# Mutating a nanobody against a Bacillaceae minor capsid protein

The starting design was a 113-residue nanobody modelled against a minor capsid protein from Bacillaceae, or possibly one domain of it. Every structure and effect reported here came from computational prediction of the interface, not from measurement.

Target sequence: MDFFDRLIDWIEANHDLFTFIEKSRMSNEGPAIAIRQTPQPPGERFLNGSKVQLFGFQLLVRHSNRVLAMETLDSLYNALDGQKGRDKEGNFIIPSSNNSFYLLKIEGYTSPNYVDTNDRGEELYTAMFVAELYIKKEVEV

Starting binder sequence: QVQLQESGGGLVQAGGSLRLSCAASGNIISTDNFGWYRQAPGKEREFVAAIRRVGSTKYADSVKGRFTISRDNAKNTVYLQMNSLKPEDTAVYYCASLWRGYWGQGTQVTVSS

Predicted complex (target, then binder):
Amino acid sequence: MDFFDRLIDWIEANHDLFTFIEKSRMSNEGPAIAIRQTPQPPGERFLNGSKVQLFGFQLLVRHSNRVLAMETLDSLYNALDGQKGRDKEGNFIIPSSNNSFYLLKIEGYTSPNYVDTNDRGEELYTAMFVAELYIKKEVEV
Amino acid sequence: QVQLQESGGGLVQAGGSLRLSCAASGNIISTDNFGWYRQAPGKEREFVAAIRRVGSTKYADSVKGRFTISRDNAKNTVYLQMNSLKPEDTAVYYCASLWRGYWGQGTQVTVSS
Repeated sequence: MDFFDRLIDWIEANHDLFTFIEKSRMSNEGPAIAIRQTPQPPGERFLNGSKVQLFGFQLLVRHSNRVLAMETLDSLYNALDGQKGRDKEGNFIIPSSNNSFYLLKIEGYTSPNYVDTNDRGEELYTAMFVAELYIKKEVEV
Repeated sequence: QVQLQESGGGLVQAGGSLRLSCAASGNIISTDNFGWYRQAPGKEREFVAAIRRVGSTKYADSVKGRFTISRDNAKNTVYLQMNSLKPEDTAVYYCASLWRGYWGQGTQVTVSS
């Protein structure tokens, strides 16, 4: 299931960020934007073997310019919170490259907030989200 | 384990050009996003340029129009072409794989006036 990679691609294609996103692990210093998956309880399963799965994720933004860091995260939060999986024309906004999921929606879970400032004066901000994914049953050969 | 090795740094006069290379020990160039970062003495590390596996690029404002990031998947290498170099470009330049989190040891670029 390729949702995490497609989500990163969509964010970078639709936002003018000061850097590209680091996956799962954030570098130790310097300006950075990172995304990591967060734990979620199991979703709902259907009789045909498909399910709705929750995909939690966290965005982290670090920069010595605190206004830029918070504005970057606010922009991402406002774009993702309440984002439906289909646009007005009915097209998937984040299509799977291997037809392994359909995005239903994304919602904000924790609003942008300050986390910490490191010894170099770089401030870290974070927000959390939950995506709802429809997962198709794997086809056997 | 994948290793990133930068090369191509050196001393150059202002207005000159250099081409940095970042060679990966594994076949990861086509499946990751790569960035160049730099750090001058006494300064914070800063973003320079990045290239996504799908080909799109991004540049810091301070280098836009002068630097070009590119890649050669067959050679498993990412490049940074640096033109119209200025003394303020003097720094150690690092290559990083953004999805796998590998960092090179850096290559020194020194631009004299």

Residues are numbered sequentially along each chain, not by an antibody scheme.

The binder lay across an acidic stretch of target helix and the loop after it. In its CDR2, Arg52 formed salt bridges with target Asp9 and Glu12, Arg53 with target Asp9, and Lys58 with target Asp16. Binder Ala50, Arg52, Lys58 and Leu98 gathered around Phe20 of the target loop, while Trp99 in CDR3 rested against target Asp5, Ile8 and Lys23. The framework also took part, including Tyr37 and Phe47 at target Thr19.

1. The Arg52Ser, Ser56Tyr mutant was predicted to be a poorer binder than the start, which remained the running best. Arg52 had paired with two acidic residues of the target helix and leaned on target Phe20, whereas the short, neutral serine only grazed that ring. Tyr56 made as little contact as Ser56 had, so the lost salt bridges seemed the likelier cause.

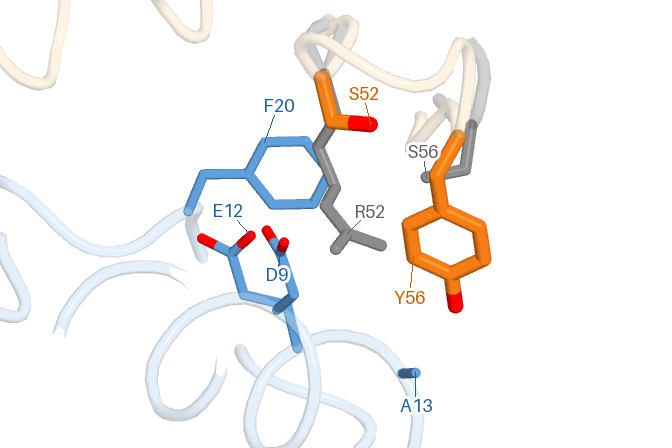
Arg52Ser and Ser56Tyr, with old side chains in gray, new ones in orange, and target Asp9, Glu12, Ala13 and Phe20 in blue. Throughout, dashed lines are the polar contacts of just the one model drawn; the description keeps to bonds found in a majority of the models.

2. Binding was modelled for Arg52Lys with Arg53Phe, which together hurt it. Lys52 kept contact with target Glu12 and Phe20, but Phe53 found no stable partner, and neither position held target Asp9 any longer. Leaving that carboxylate unpaired may have caused the loss. Both mutations were dropped.

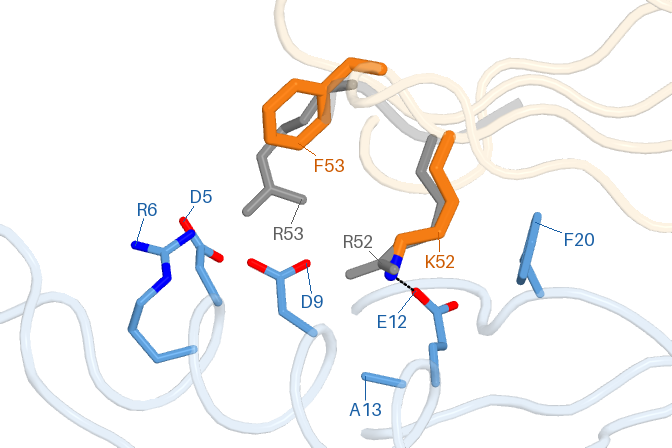
Arg52Lys and Arg53Phe near target Arg6, Asp9, Glu12 and Phe20.

3. Carrying Ser56Trp and Leu98Asp, the binder formed a predicted interaction far weaker than that of the running best. Leu98 had packed against target Phe20 and Glu22, with a backbone hydrogen bond to target Lys23. The mutant could not be placed reliably. An aspartate would plausibly suit neither an aromatic ring nor another acid, though the bulky Trp56 may have shared the blame.

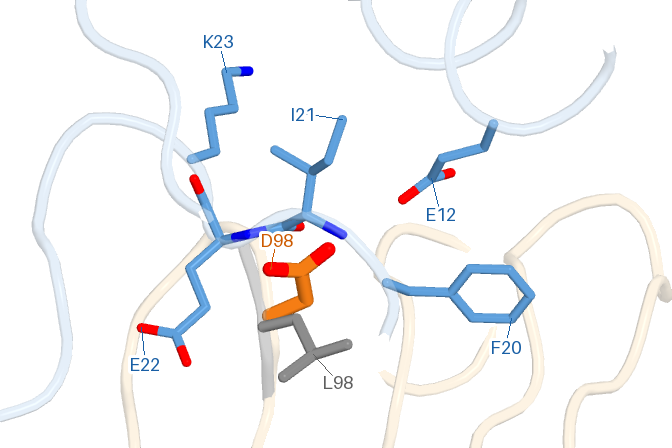
Leu98Asp laid onto the earlier design's pose, near target Phe20, Glu22 and Lys23.

4. The Phe34Asn, Arg53His mutant behaved in the model as an improved binder and became the running best. Arg53 had paired with target Asp9 but also sat near the positive target Arg6. His53 hydrogen-bonded to the same aspartate and packed against it, and being mostly neutral it may have eased the repulsion. Position 34 in CDR1 had no lasting target contact in either form, though an indirect effect was possible. Elsewhere, binder Phe47 gained contact with target Phe20, and binder Arg45 traded its salt bridge to target Glu29 for a hydrogen bond to that residue's backbone.

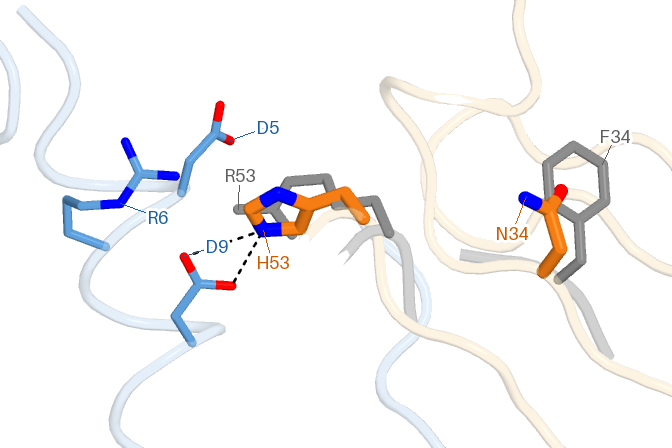
Arg53His and Phe34Asn, shown with target Asp5, Arg6 and Asp9.

5. Arg52Lys and Val54Thr were evaluated together and helped predicted binding, so both were carried forward. Lys52 gave up arginine's hydrogen bond to the backbone of target Asp9, but kept the salt bridges to target Asp9 and Glu12 and the contact with target Phe20. Position 54 had no steady partner before or after. The contacts did not explain the gain, but the outcome showed that the loss in mutant 2 could not simply be blamed on lysine.

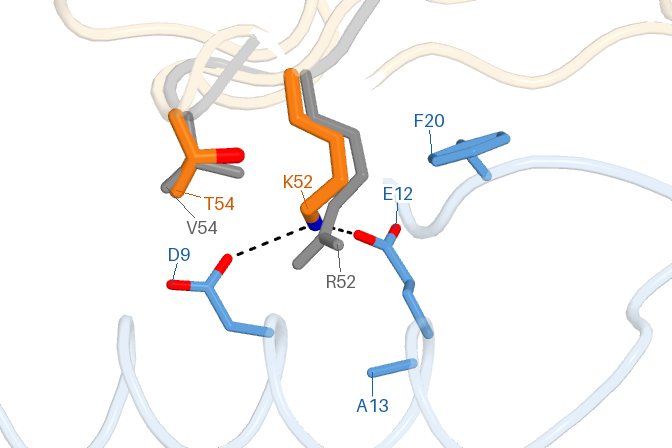
Arg52Lys and Val54Thr, shown with target Asp9, Glu12 and Phe20.

6. With Lys52Arg and His53Lys, the computed interaction was much weaker than that of the running best. Lys52 and His53 had both engaged target Asp9, and the mutant gave no trustworthy pose. Since earlier designs had accommodated Arg52, suspicion fell on Lys53, which removed the histidine ring and may have returned a positive charge to the vicinity of target Arg6. The start had also carried two positive residues here, however, so charge alone was an incomplete explanation.

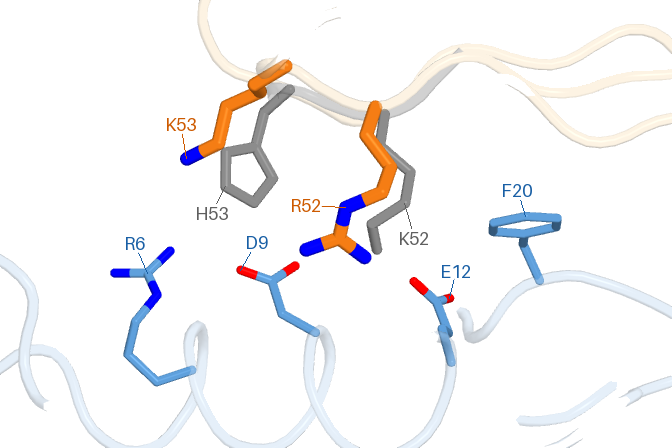
Lys52Arg and His53Lys overlaid on the earlier pose, with target Arg6, Asp9, Glu12 and Phe20.

7. The Arg100Leu, Gly101Tyr mutant was modelled as a severely compromised binder. Both original CDR3 residues had hydrogen-bonded through their backbones to target Arg25. Those bonds disappeared, although Tyr101 lay against target Arg25, Met26 and Ser27 and bonded to the methionine's backbone. The new contacts did not compensate, perhaps because the binder loop relied on glycine's flexibility.

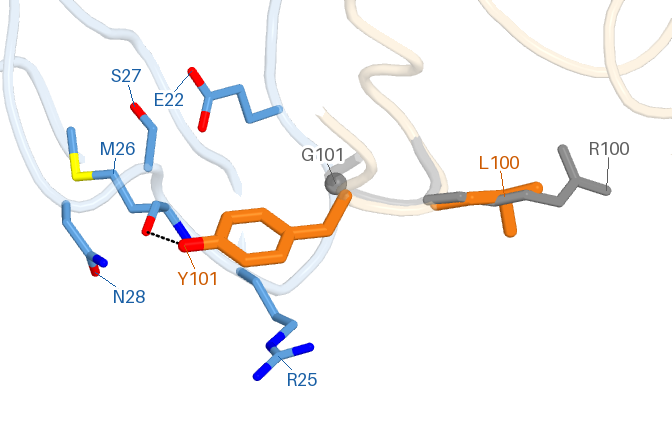
Gly101Tyr and Arg100Leu near target Arg25, Met26 and Ser27.

8. Binding was computed for Asn33Ile with Leu98Ala, and it suffered badly. In the running best, Asn33 of CDR1 hydrogen-bonded to target Glu12 and Leu98 rested on target Phe20. The mutant's placement was uncertain, but isoleucine cannot make that side-chain bond, and alanine offers much less hydrophobic surface. Either loss could have mattered.

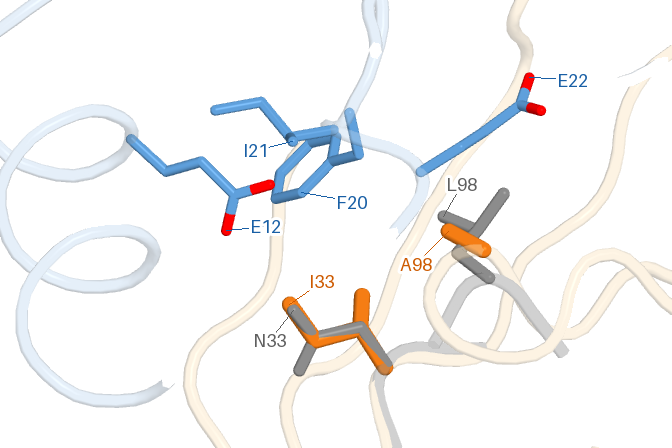
Leu98Ala and Asn33Ile laid onto the earlier pose, with target Glu12, Phe20 and Glu22.

9. Carrying Thr31Asn and Ala50Gly, the binder formed a stronger predicted interaction and became the new running best. Position 31 made no stable contact either way. Ala50 had pressed against target Phe20, which Gly50 only brushed, while binder Asn33 now reached the ring. Binder Lys52 added packing against target Glu12 but lost its salt bridge to target Asp9, and binder Lys58 gained a hydrogen bond to the backbone of target Leu17. Removing a methyl group may have let these neighbours settle more closely.

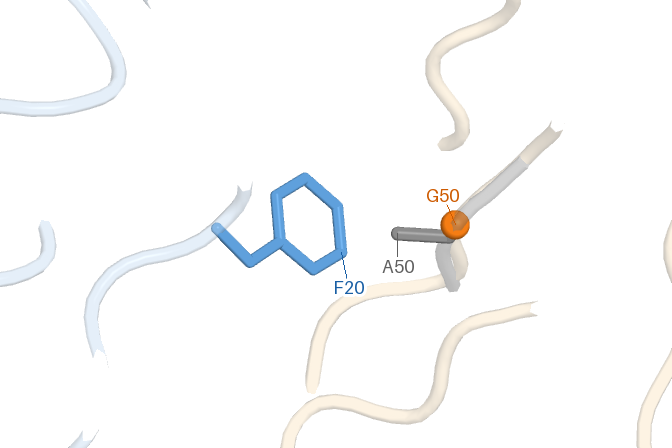
Ala50Gly beside target Phe20.

10. The Lys52Tyr, Trp99Tyr mutant behaved as a poorer binder in the prediction. Tyr52 still packed against target Glu12 and Phe20, but a hydrogen bond replaced the salt bridge, and binder Asn33 lost its bond to the same glutamate. Tyr99 touched target Asp5, Ile8 and Lys23, as tryptophan had. The missing charge, the smaller ring or both could have been responsible.

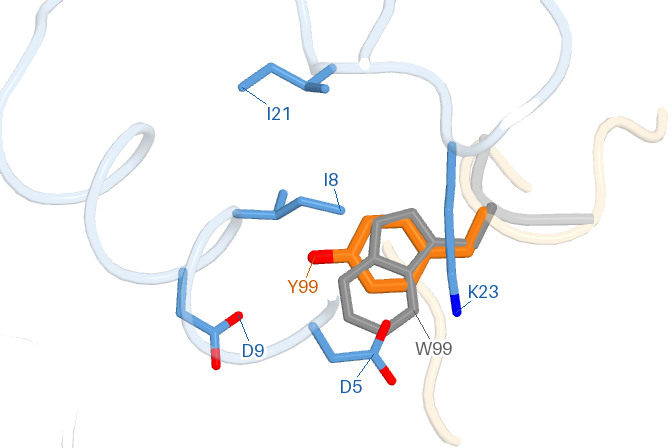
Trp99Tyr among target Asp5, Ile8 and Lys23.

11. Gly50Ala and Trp99Tyr were evaluated together and greatly hurt predicted binding. Tyr99 again kept tryptophan's partners. Ala50 regained its contact with target Phe20, while binder Asn33 lost that ring and binder Phe47 lost target Thr19. New polar contacts, from binder Lys52 to target Asp9 and binder His53 to target Arg6, did not make up the difference. This partial reversal of mutant 9 suggested that even a methyl group crowded position 50.

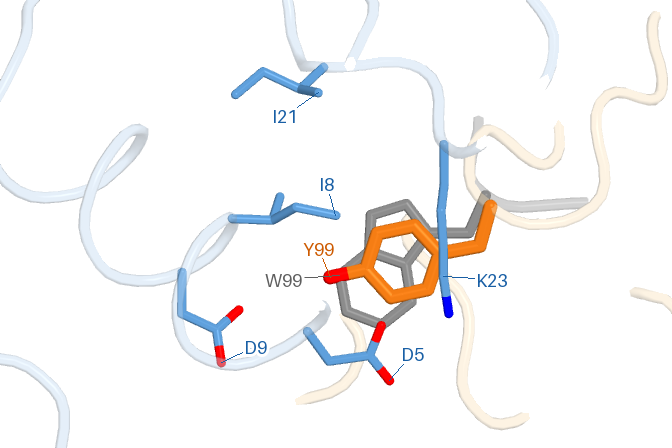
Trp99Tyr with target Asp5, Ile8, Asp9, Ile21 and Lys23.

12. With Asn31Thr and Trp99Tyr, the modelled interaction was weaker than that of the running best. Position 31 still had no steady partner, and Tyr99 kept its packing and even added a hydrogen bond to target Asp9, so the contacts offered no clear cause. Every Tyr99 mutant had lost ground, suggesting a preference for the larger tryptophan, although that mutation was never tested alone. The steeper fall in mutant 11 also implied that Gly50 mattered more than Asn31.

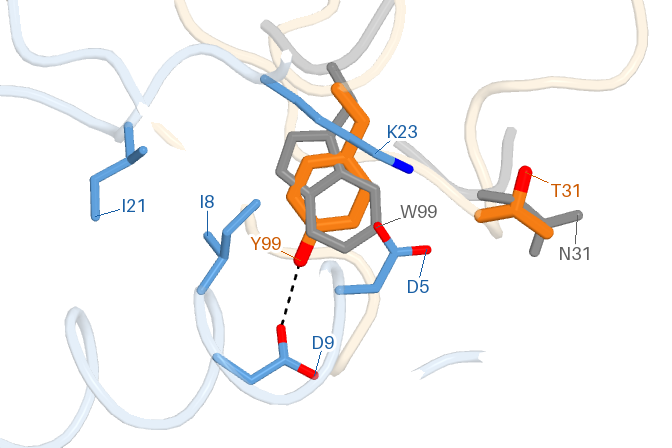
Trp99Tyr and Asn31Thr, shown with target Asp5, Ile8, Asp9 and Lys23.

13. The Gly50Asp, Lys58Arg mutant was predicted to be a far poorer binder. Lys58 had paired with target Asp16, bonded to the backbone of target Leu17 and lain against target Phe20. No reliable pose emerged to show what survived. Arginine preserved the charge, so a carboxylate forced in beside the target's ring seemed the greater problem, though arginine's shape may also have fitted badly.

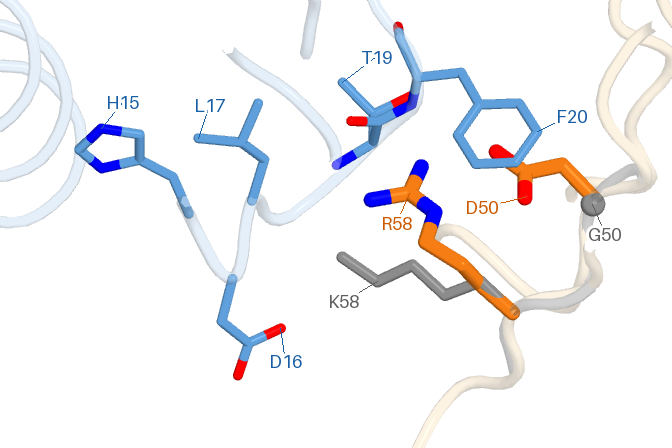
Lys58Arg and Gly50Asp overlaid on the earlier pose, near target Asp16, Leu17 and Phe20.

14. Binding was modelled for Asn33Ser with Lys58Tyr, and it fell sharply. Asn33 and Lys58 had each combined contact with target Phe20 and a polar link, to target Glu12 and Asp16 respectively. The mutant could not be positioned with confidence. Serine may have been too short for the double role, and tyrosine could not replace a salt bridge.

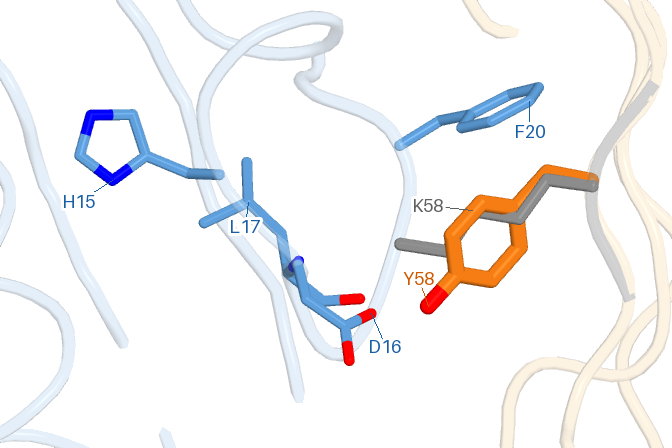
Lys58Tyr laid onto the earlier pose, beside target His15, Asp16, Leu17 and Phe20.

15. Carrying Gly50Glu and Lys52Arg, the binder was expected to hold the target far more weakly than the running best did. Gly50 had left room beside target Phe20, and Lys52 had paired with target Glu12, but the new arrangement was too uncertain to read. Arginine had made that salt bridge in earlier designs, which left the large, charged Glu50 as the stronger suspect.

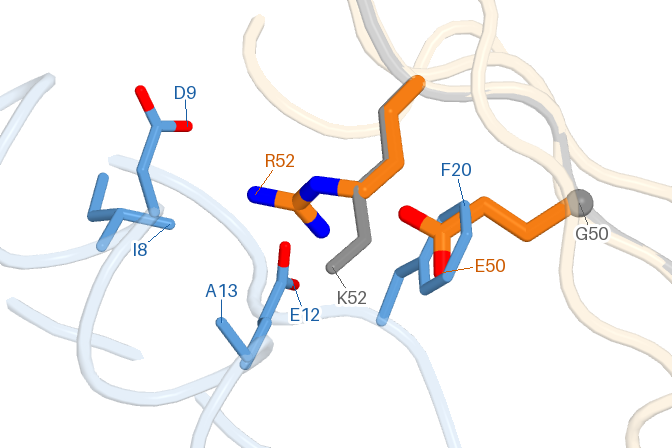
Lys52Arg and Gly50Glu overlaid on the earlier pose, with target Asp9, Glu12 and Phe20.

16. The Gly50Ser, Lys52Ser mutant behaved in the model as a heavily compromised binder. Ser52 lost lysine's hold on target Glu12 and Phe20. Ser50 pressed against the ring and, as with Ala50, binder Asn33 no longer did. Binder Lys58 also lost its links to target Asp16 and Leu17. Crowding at position 50 and lost charge at position 52 may both have contributed.

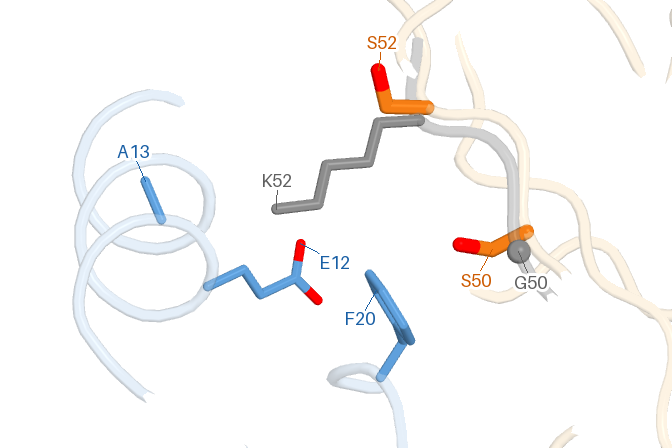
Lys52Ser and Gly50Ser near target Glu12, Ala13 and Phe20.

17. Asn33Lys and Gly50Thr were evaluated together and weakened predicted binding by a wide margin. Asn33 had spanned target Glu12 and Phe20, with Gly50 just grazing the ring. The mutant had no dependable pose. Lysine might in principle pair with the glutamate, but two enlarged side chains probably overfilled this space.

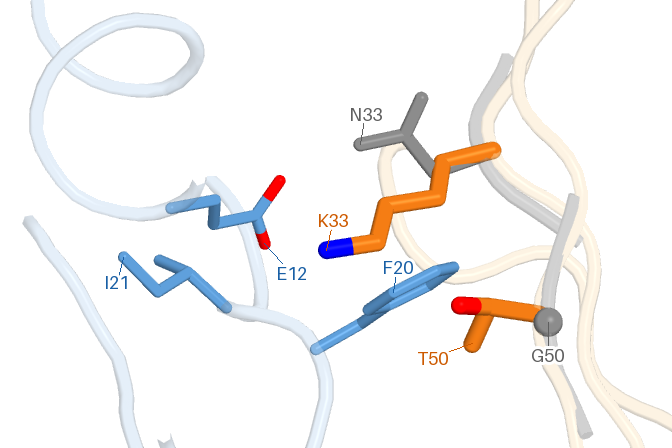
Asn33Lys and Gly50Thr laid onto the earlier pose, near target Glu12, Phe20 and Ile21.

The best design overall was mutant 9, which carried Thr31Asn, Phe34Asn, Ala50Gly, Arg52Lys, Arg53His and Val54Thr. Its predicted binding was far better than that of the start, and its interface was modelled with confidence.

Final binder sequence: QVQLQESGGGLVQAGGSLRLSCAASGNIISNDNNGWYRQAPGKEREFVAGIKHTGSTKYADSVKGRFTISRDNAKNTVYLQMNSLKPEDTAVYYCASLWRGYWGQGTQVTVSS

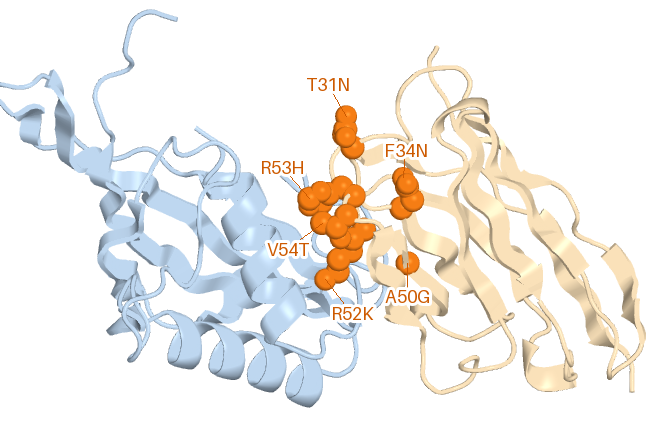
The whole final complex, with the target in pale blue, the binder in pale orange and side chains that differ from the start as orange spheres.

Against this target, the predictions favored a binder that surrounded target Phe20 while meeting the acidic residues nearby. Binder Asn33, Lys52 and Lys58 each did both, the first two engaging target Glu12 and the third target Asp16. Binder Phe47 and Leu98 supplied hydrophobic surface around the ring. A histidine at binder position 53 suited target Asp9, and a tryptophan at position 99 suited target Asp5, Ile8 and Lys23. Framework Tyr37, Glu44 and Arg45 added hydrogen bonds but were never varied, while binder positions 31, 34 and 54 had no evident direct role.

Because mutations came in pairs, each single-position preference remained an inference. With that caution, the predictions favored glycine at binder position 50 and disfavored every larger residue tried there. They also argued against removing the positive charge at binder position 52 or 58, replacing Asn33, shrinking Leu98 or making it acidic, exchanging Trp99 for tyrosine, and placing bulky hydrophobic residues at positions 100 and 101 together.